User: The site I'm asking about has an exposed phenylalanine at its centre, in a loop, with an arginine right after it. It belongs to a CNP1-like family protein from Neisseria sp. 3986, and the binder is an 87-residue, three-helix minibinder. Here are the two chains.
Target: MRLLILPVTVAAFAAQAAGINQKDTLYNTNYVESPEEAARSRFSESDEALPALPDGQTRWQRIYVAPGFPSEPSVALDSVRLAADGSIRYVLNVRSQSGYDNISAEAVYCAPTSFRQEKKSSYKIYAFADMQNRHWIQPRNPQWQNIGSILSSPEPVRGALYKVWCIDGVPKNGEGLRARLLERGGKVPASGRIGSNAADR
Starting binder: LSEKTLEKLIDMFVETASEEFEKMPSMSDEELKELIKEVKNAEKFFEEIAEELADSMSPEAQRLLKHLIREIKAFRKELEKELRRQQ

This is the structural model for those sequences.
């Protein structure tokens, strides 16, 4: 039997949500968070020191995003760690087509489940590197941003990192996170290698 | 079953489950039981797909399908927990 019946069941499930969605539009439209909700949505993240700036010893793992993606994202392999607040901290470089590096210190939070509105998977940029002057520049008001849906993430690089670390279980420590990045960060061709080419580049 | 199709199914599930989870505390026992039944049906369907199509799926598609099943199971467990709480 062709399995289209269960997609119809999922569509019926979605139709119930659509009817409630009209009611829930009122929840979302002009909704003003209470001070307590705002505090919870900003989340009690741990106060972590910024990582070391990259240098000539940094091992970069290339990140596959999409065919023909216009930039070259890479993660500093040894910067990857699990923070006390459960977020994944890392240093990212997004090299432009012209070879300009945009280096940032960031975090990804993998929500335990995806269906809780108050705890969505998200990312935050803590700092940008000034490699000329060798220091981090911190934004005045860094905020957690939702990664969004897998297909339509407004931040495709962080969507790719979500697929590396958050899908099919979140590794429990820095070693596991680095292993997952090596395994999944690059595209796996039918006969090719994963991850090691990006580290050499 | 392609990676793109699985990504779309995950997005559709997440959107729907998020809306139903918001409503969960206000559902009647009958509404909860009916929703649990539908979620169990979806769970079984995707488990059968995983068994039938494992050999024809890329490693990434397999991981996405496992993730979808894990999310469906987590949602079912929350619904069952709420049903017990109401009784």
What does the binder do there?

Advisor: That phenylalanine is the target's F115, and the arginine is R116. In the starting model, the binder's F21, A74 and F75 lie against F115, while its E78 forms a salt bridge with R116. Next door, the binder's E71 hydrogen-bonds to the target's S114. Helix 1 also reaches I150, L151 and K163 of the target, and helix 3 reaches D168 and R184. All of this is computed: the structures are models, and every binding effect we discuss is a prediction, not a measurement. A design becomes the new parent sequence only if it is predicted to bind better than the current one.

User: Take T16N on helix 1 with L35F on helix 2. Could these substitutions weaken the interaction with the target?

Advisor: Yes, they likely weaken it. In the parent sequence, T16 and L35 both rest against the target's F13. In the new model, neither N16 nor F35 keeps a steady target contact. The pose shifts, and the binder's E7 and K8 lose contacts with I150 and L151. Asparagine is more polar than threonine, which may suit a greasy neighbour less, but the two changes can't be separated. The parent sequence stays.

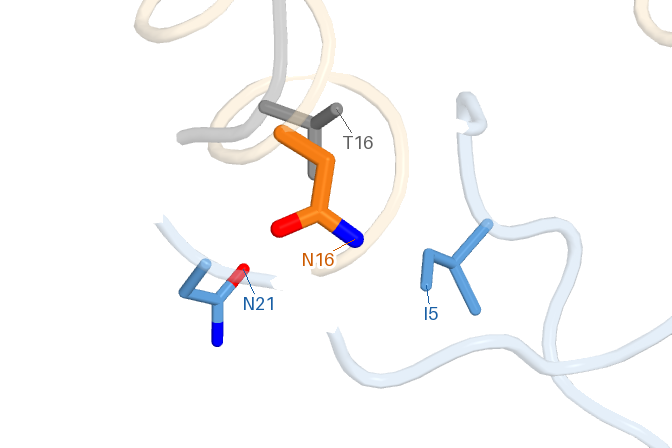
T16N, with the old side chain in gray, the new one in orange and the target's I5 and N21 in blue. In every panel, a dashed line is a polar contact in that particular model; a bond that most other predictions lack is treated as absent in the text.

User: Claim: the design with I10F and E71L is a better binder than the parent sequence. Agree or disagree?

Advisor: Disagree; it is predicted to bind much worse. I10, on helix 1, sits against the target's I150. E71, on helix 3, touches T113 and S114 and hydrogen-bonds to S114, both to its side chain and to its backbone. The model of the new design settles on no reliable pose, so its contacts can't be read. Leucine cannot make E71's hydrogen bonds, which may be part of the trouble, though I10F came along too.

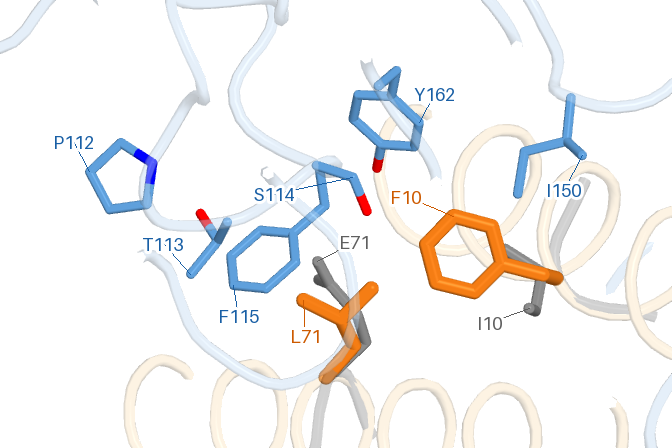
E71L and I10F, near the target's P112, T113, S114, F115, I150 and Y162.

User: Predict the consequence of E20F plus E71P for target engagement.

Advisor: Probably much weaker engagement. E20, on helix 1, lies against the target's F13, and E71 holds S114 as before. Again no trustworthy pose emerges. Proline has no side-chain group to hydrogen-bond with and fits poorly inside a helix, so E71P is a plausible contributor, but this design doesn't isolate it from E20F.

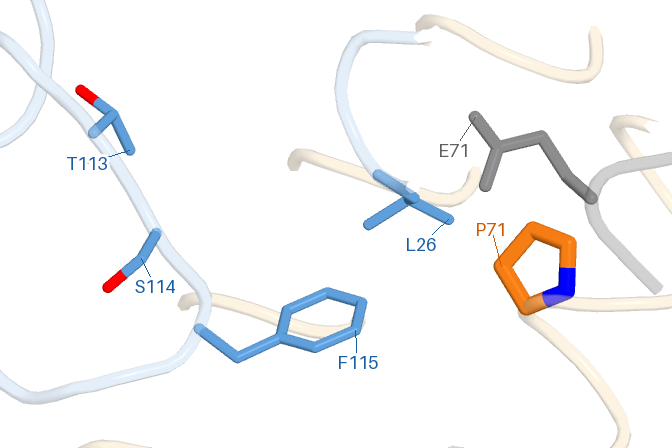
E71P, near the target's L26, T113, S114 and F115.

User: Now two helix 3 substitutions, R63Y and E78D. Could they weaken the interaction with the target?

Advisor: Unlikely; together they should strengthen it. R63 sits beside the target's R184, two positive charges close together. Y63 contacts both R184 and I167 without that repulsion, a likely benefit. D78 keeps the salt bridge with R116 but gives up E78's contact with F115. Elsewhere the binder's R70 gains a salt bridge with D168, while F45 loses L3. This design becomes the parent sequence.

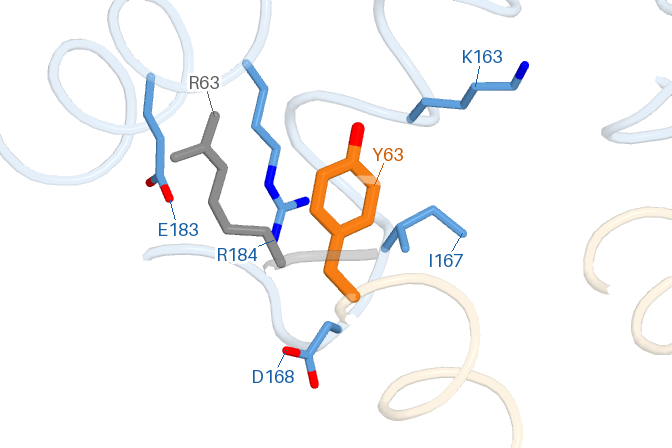
R63Y, near the target's K163, I167, D168, E183 and R184.

User: From that parent sequence, add K4E, F21Y and K66R. Claim: the result is a better binder. Agree or disagree?

Advisor: Agree, it is predicted to bind better. On helix 1, Y21 keeps F21's contacts with F115 and R116 and adds Q117. On helix 3, R66 still touches D168 and now forms a salt bridge with it. K4 had only a slight contact with L151, and E4 has no steady one, but the neighbouring E3 gains a salt bridge with the target's K187. More paired charges may explain the gain, though the three substitutions share the credit. This design is the new parent sequence.

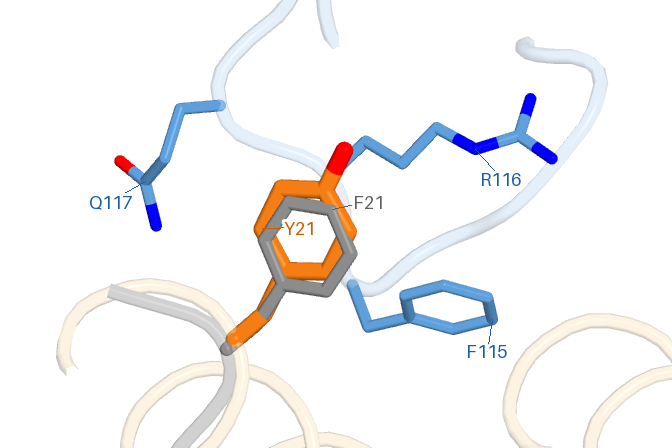
F21Y, near the target's F115, R116 and Q117.

User: Predict the consequence of E71Q and F75I for target engagement.

Advisor: Probably much weaker engagement, with no dependable pose. E71 touches T113 and hydrogen-bonds to S114; F75, one helical turn along, lies against F115. Glutamine can still hydrogen-bond but has no charge, and isoleucine is not aromatic. Either loss could matter, and the pair doesn't say which does. The parent sequence stands.

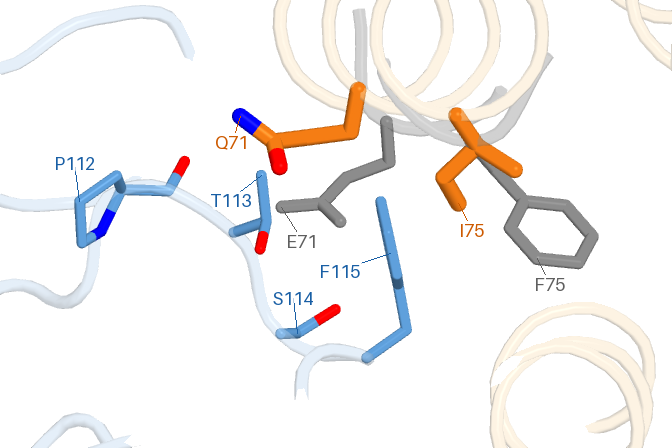
E71Q and F75I, near the target's P112, T113, S114 and F115.

User: What about E15S on helix 1 with D78K on helix 3? Could they weaken the interaction with the target?

Advisor: Yes, they likely weaken it a great deal. E15 has no steady target contact, and neither does S15. D78 pairs with R116, whereas K78 rests against F115 and puts a positive charge near that arginine. This repulsion is the likeliest reason. The pose also shifts, costing E7 its contact with L151 and D11 its contact with S149. The parent sequence is unchanged.

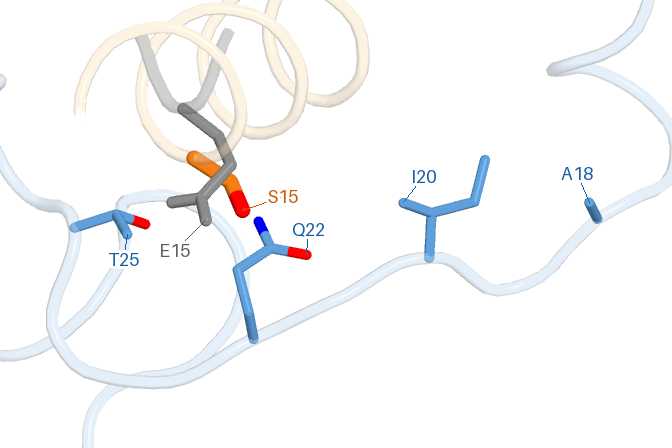
E15S, near the target's A18, I20, Q22 and T25.

User: Claim: E7Y with V14Y, both on helix 1, gives a better binder than the parent sequence. Agree or disagree?

Advisor: Disagree; it is predicted to bind much worse, and no clear pose comes out. E7 touches I150 and L151 and forms a salt bridge with K163. V14 is a modest side chain against S114. Tyrosine cannot replace the salt bridge at 7 and is far bulkier than valine at 14, so both substitutions are suspects. The parent sequence stays.

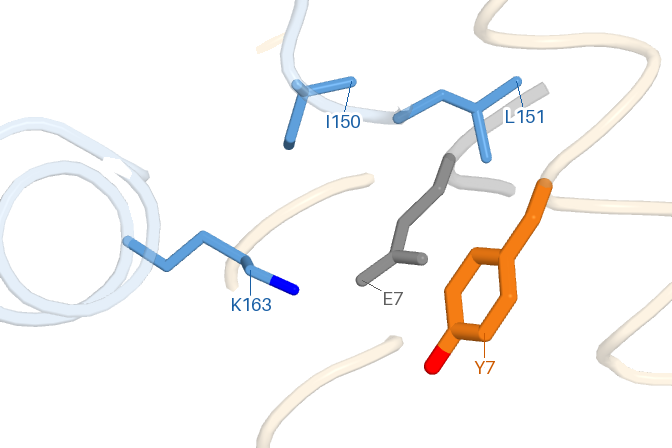
E7Y, near the target's I150, L151 and K163.

User: Predict the consequence of F45L, F46I and D78N for target engagement.

Advisor: Probably weaker engagement. On helix 2, F45 sits against the target's L4 and P7, while L45 moves to V8. F46 has no steady contact, and I46 gains only a faint one with V8. N78 touches F115 and keeps a hydrogen bond to R116, but it lacks the charge for a salt bridge. That missing charge may contribute, with the helix 2 changes mixed in. The parent sequence holds.

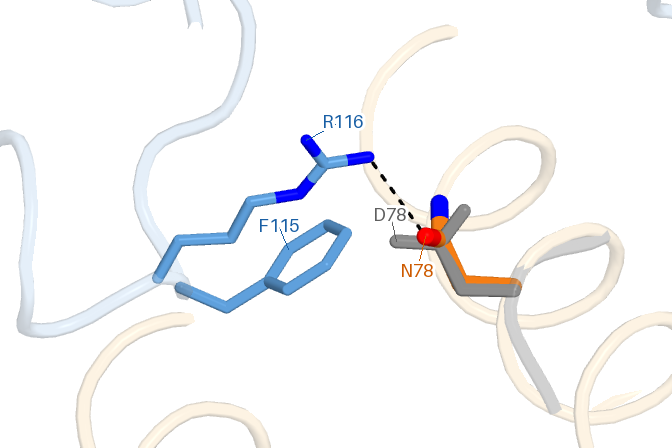
D78N, near the target's F115 and R116.

User: And E71F with D78Y, both on helix 3? Could they weaken the interaction with the target?

Advisor: Yes, they likely weaken it severely, and the model finds no convincing pose. The parent sequence has acids at both places, E71 bonded to S114 and D78 paired with R116. Phenylalanine and tyrosine carry no negative charge, so both polar links are probably lost. The parent sequence stays in place.

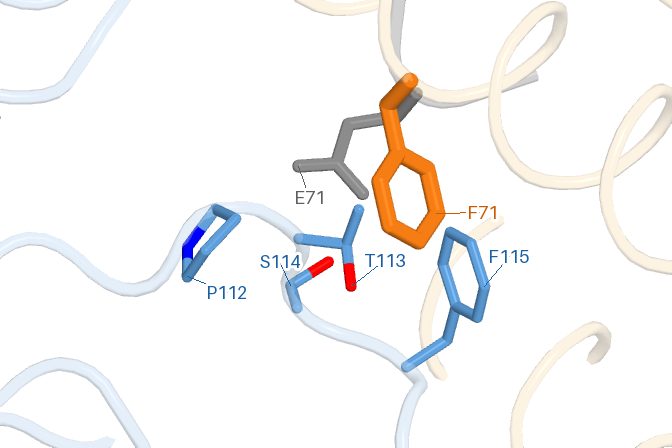
E71F, near the target's P112, T113, S114 and F115.

User: Claim: E7S, M12H and Y63K together make a better binder than the parent sequence. Agree or disagree?

Advisor: Disagree; the design is predicted to bind much worse. S7 keeps L151 but loses I150 and the salt bridge with K163. H12 brushes L4, where M12 had no steady contact. Y63 touches I167, D168 and R184; K63 merely brings a positive charge near R184. Lost charge pairing at 7 and added repulsion at 63 would both fit the result. E3 also loses its salt bridge with K187 as the pose shifts. The parent sequence remains.

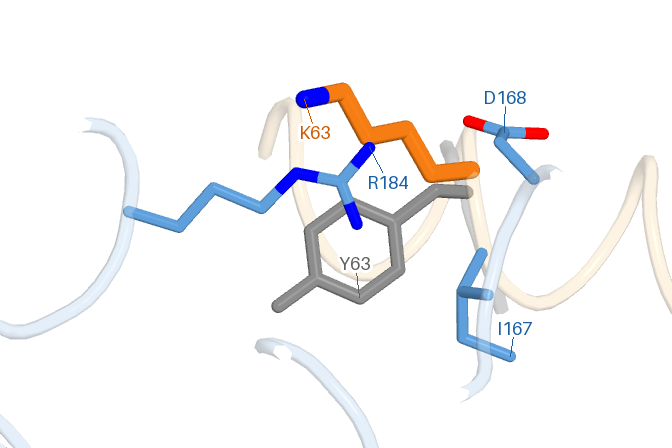
Y63K, near the target's I167, D168 and R184.

User: Predict the consequence of E3F, F13Q and F75W for target engagement.

Advisor: Probably much weaker engagement. E3 pairs with K187, while F3 only grazes K163. The binder's F13 has a light contact with F115, and Q13 has a light one with L6 instead. W75 still lies against F115, as F75 does. The lost salt bridge at 3 is the clearest change, but it can't be singled out as the cause. The parent sequence is kept.

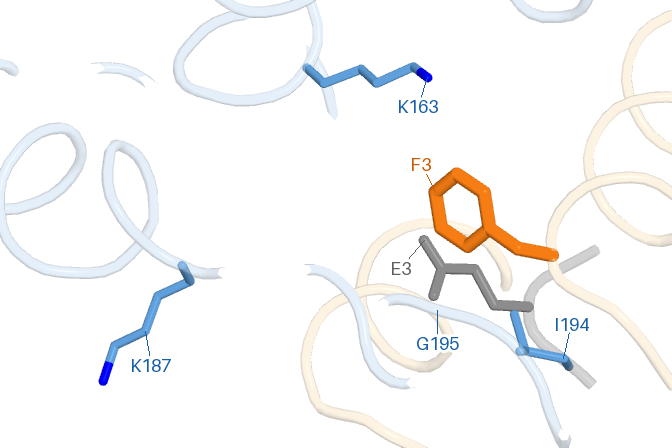
E3F, near the target's K163, K187, I194 and G195.

User: Three more on helix 1: F13Y, E19Q and E22L. Could they weaken the interaction with the target?

Advisor: Yes, they likely weaken it strongly; no pose can be trusted. Yet the old contacts are all slight: F13 with F115, E19 with A18, E22 with Q117. Nothing in them explains so large a predicted loss. The parent sequence stays.

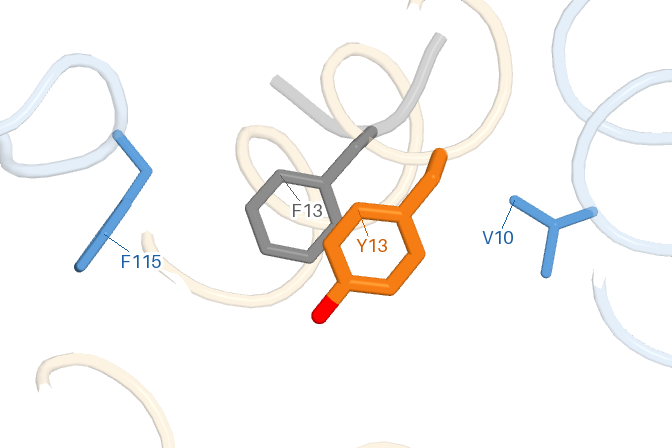
F13Y, near the target's V10 and F115.

User: Claim: K8D with S18Y is a better binder than the parent sequence. Agree or disagree?

Advisor: Disagree; it is predicted to bind much worse, again without a reliable pose. K8 lies against L151, and S18 lightly touches S114, F115 and Q117. Tyrosine is much larger than serine and may not fit in that spot, but K8D also reverses a charge, so the cause is open. The parent sequence is retained.

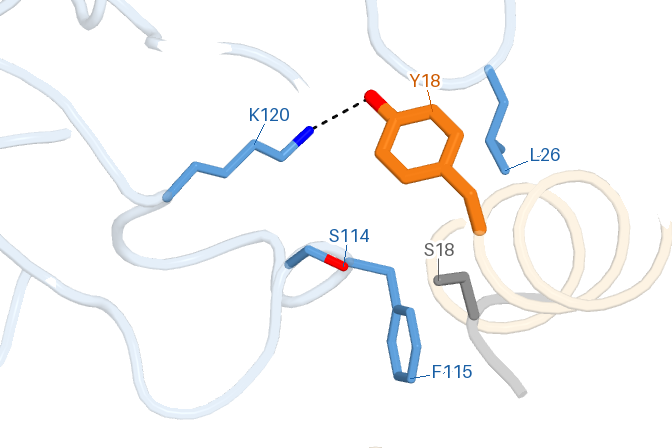
S18Y, near the target's L26, S114, F115 and K120.

User: Predict the consequence of A42S and E52D, both on helix 2, for target engagement.

Advisor: Probably no real change in engagement. S42 gains only faint contacts with I5, L6 and T9, where A42 had no steady one. Position 52 has none before or after. Small changes away from the main contacts would be expected to matter little. The parent sequence stays.

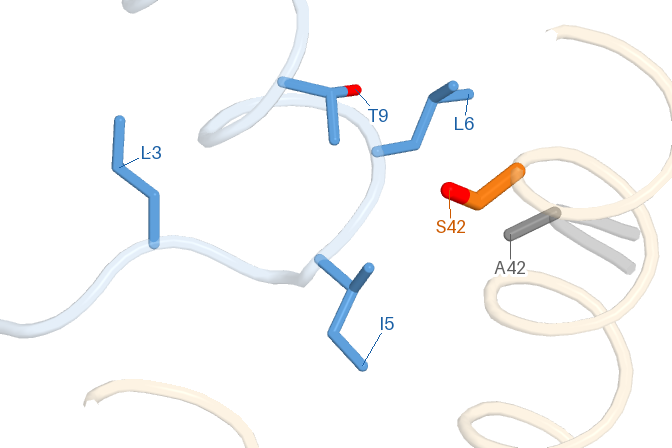
A42S, near the target's L3, I5, L6 and T9.

User: Still on helix 2, could E38L and E48F weaken the interaction with the target?

Advisor: Unlikely; it should stay similar. E38 grazes L6, and L38 grazes T9. F48 gains a contact with L3, but Y63 loses I167 as the pose shifts. The gain and the loss may roughly cancel. The parent sequence is not replaced.

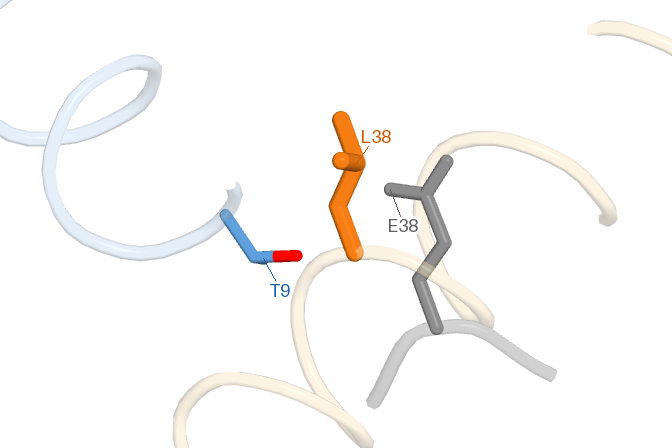
E38L, near the target's T9.

User: Claim: E15H, F45T and Y63W give a better binder than the parent sequence. Agree or disagree?

Advisor: Disagree; it is predicted to be about equal. Position 15 again has no steady contact. T45 drops L4 and P7 for a faint touch on L6. W63 keeps R184 and adds E183, but loses I167 and D168. D11 loses some contacts too, so the contacts alone don't explain why the prediction holds level. The parent sequence stays.

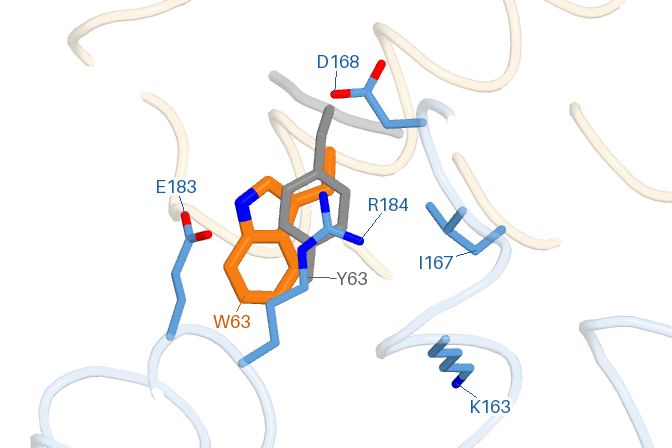
Y63W, near the target's K163, I167, D168, E183 and R184.

User: Predict the consequence of V14A with E15D for target engagement.

Advisor: Probably no meaningful change. A14 touches S114 only lightly, where V14 rested firmly, and D15 makes no steady contact. S18 gains a hydrogen bond to the backbone of S114, which may offset the smaller side chain. The parent sequence remains.

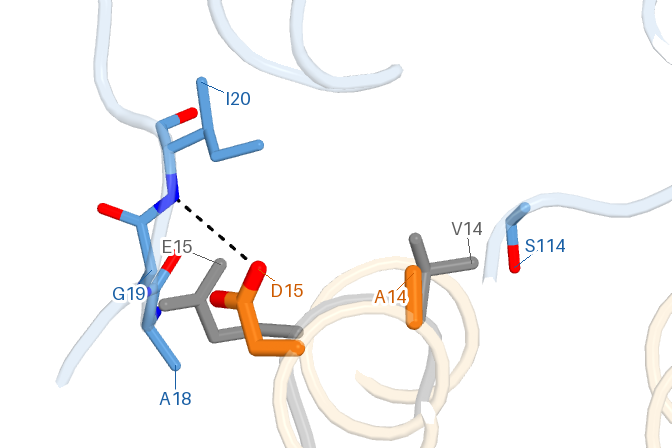
E15D and V14A, near the target's A18, G19, I20 and S114.

User: Which sequence is the overall best, then?

Advisor: The one carrying R63Y, E78D, K4E, F21Y and K66R. It is predicted to bind far better than the starting binder.
Best design: LSEETLEKLIDMFVETASEEYEKMPSMSDEELKELIKEVKNAEKFFEEIAEELADSMSPEAQYLLRHLIREIKAFRKDLEKELRRQQ

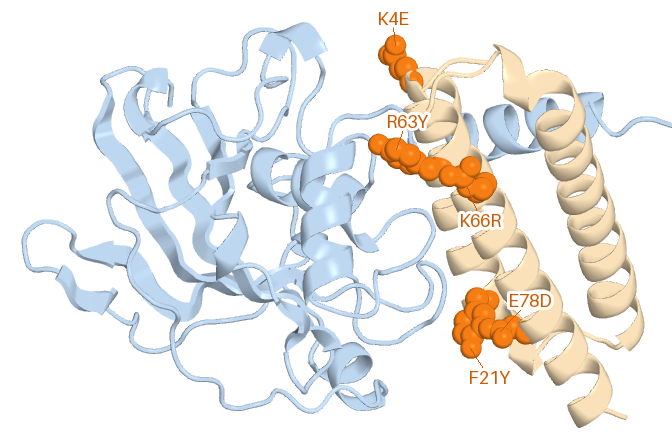
The whole final complex, with the target in pale blue, the binder in pale orange and the side chains that differ from the start as orange spheres.

User: So what does this target want from a binder?

Advisor: The predictions favor an aromatic patch framed by well-placed charges. Around F115, they favor aromatic side chains at 21 and 75 and the small A74 between the helix 3 contacts. Beside it, they favor an acid at 78 to pair with R116; lysine, asparagine and tyrosine there all came in weaker designs. They favor glutamate at 71 for S114, since leucine, proline, glutamine and phenylalanine each came with a large predicted loss. Every one of those designs carried another substitution, so the blame stays shared.

On helix 1, the predictions favor acids at 3 and 7, facing K187 and K163, and D11 bonding to the S149–L151 loop. On helix 3, they favor a positive charge at 66 and 70 for D168, and an aromatic at 63, where tyrosine and tryptophan look similar. Avoid a positive charge at 63 or 78, close to the target's arginines. Be wary of tyrosine at 7, 14 or 18, though none was tested alone. There is more freedom at 42 and 52, and at 14 for a small side chain; even F45 can become threonine in one design without a predicted loss. Whether any of these designs truly binds is still unknown.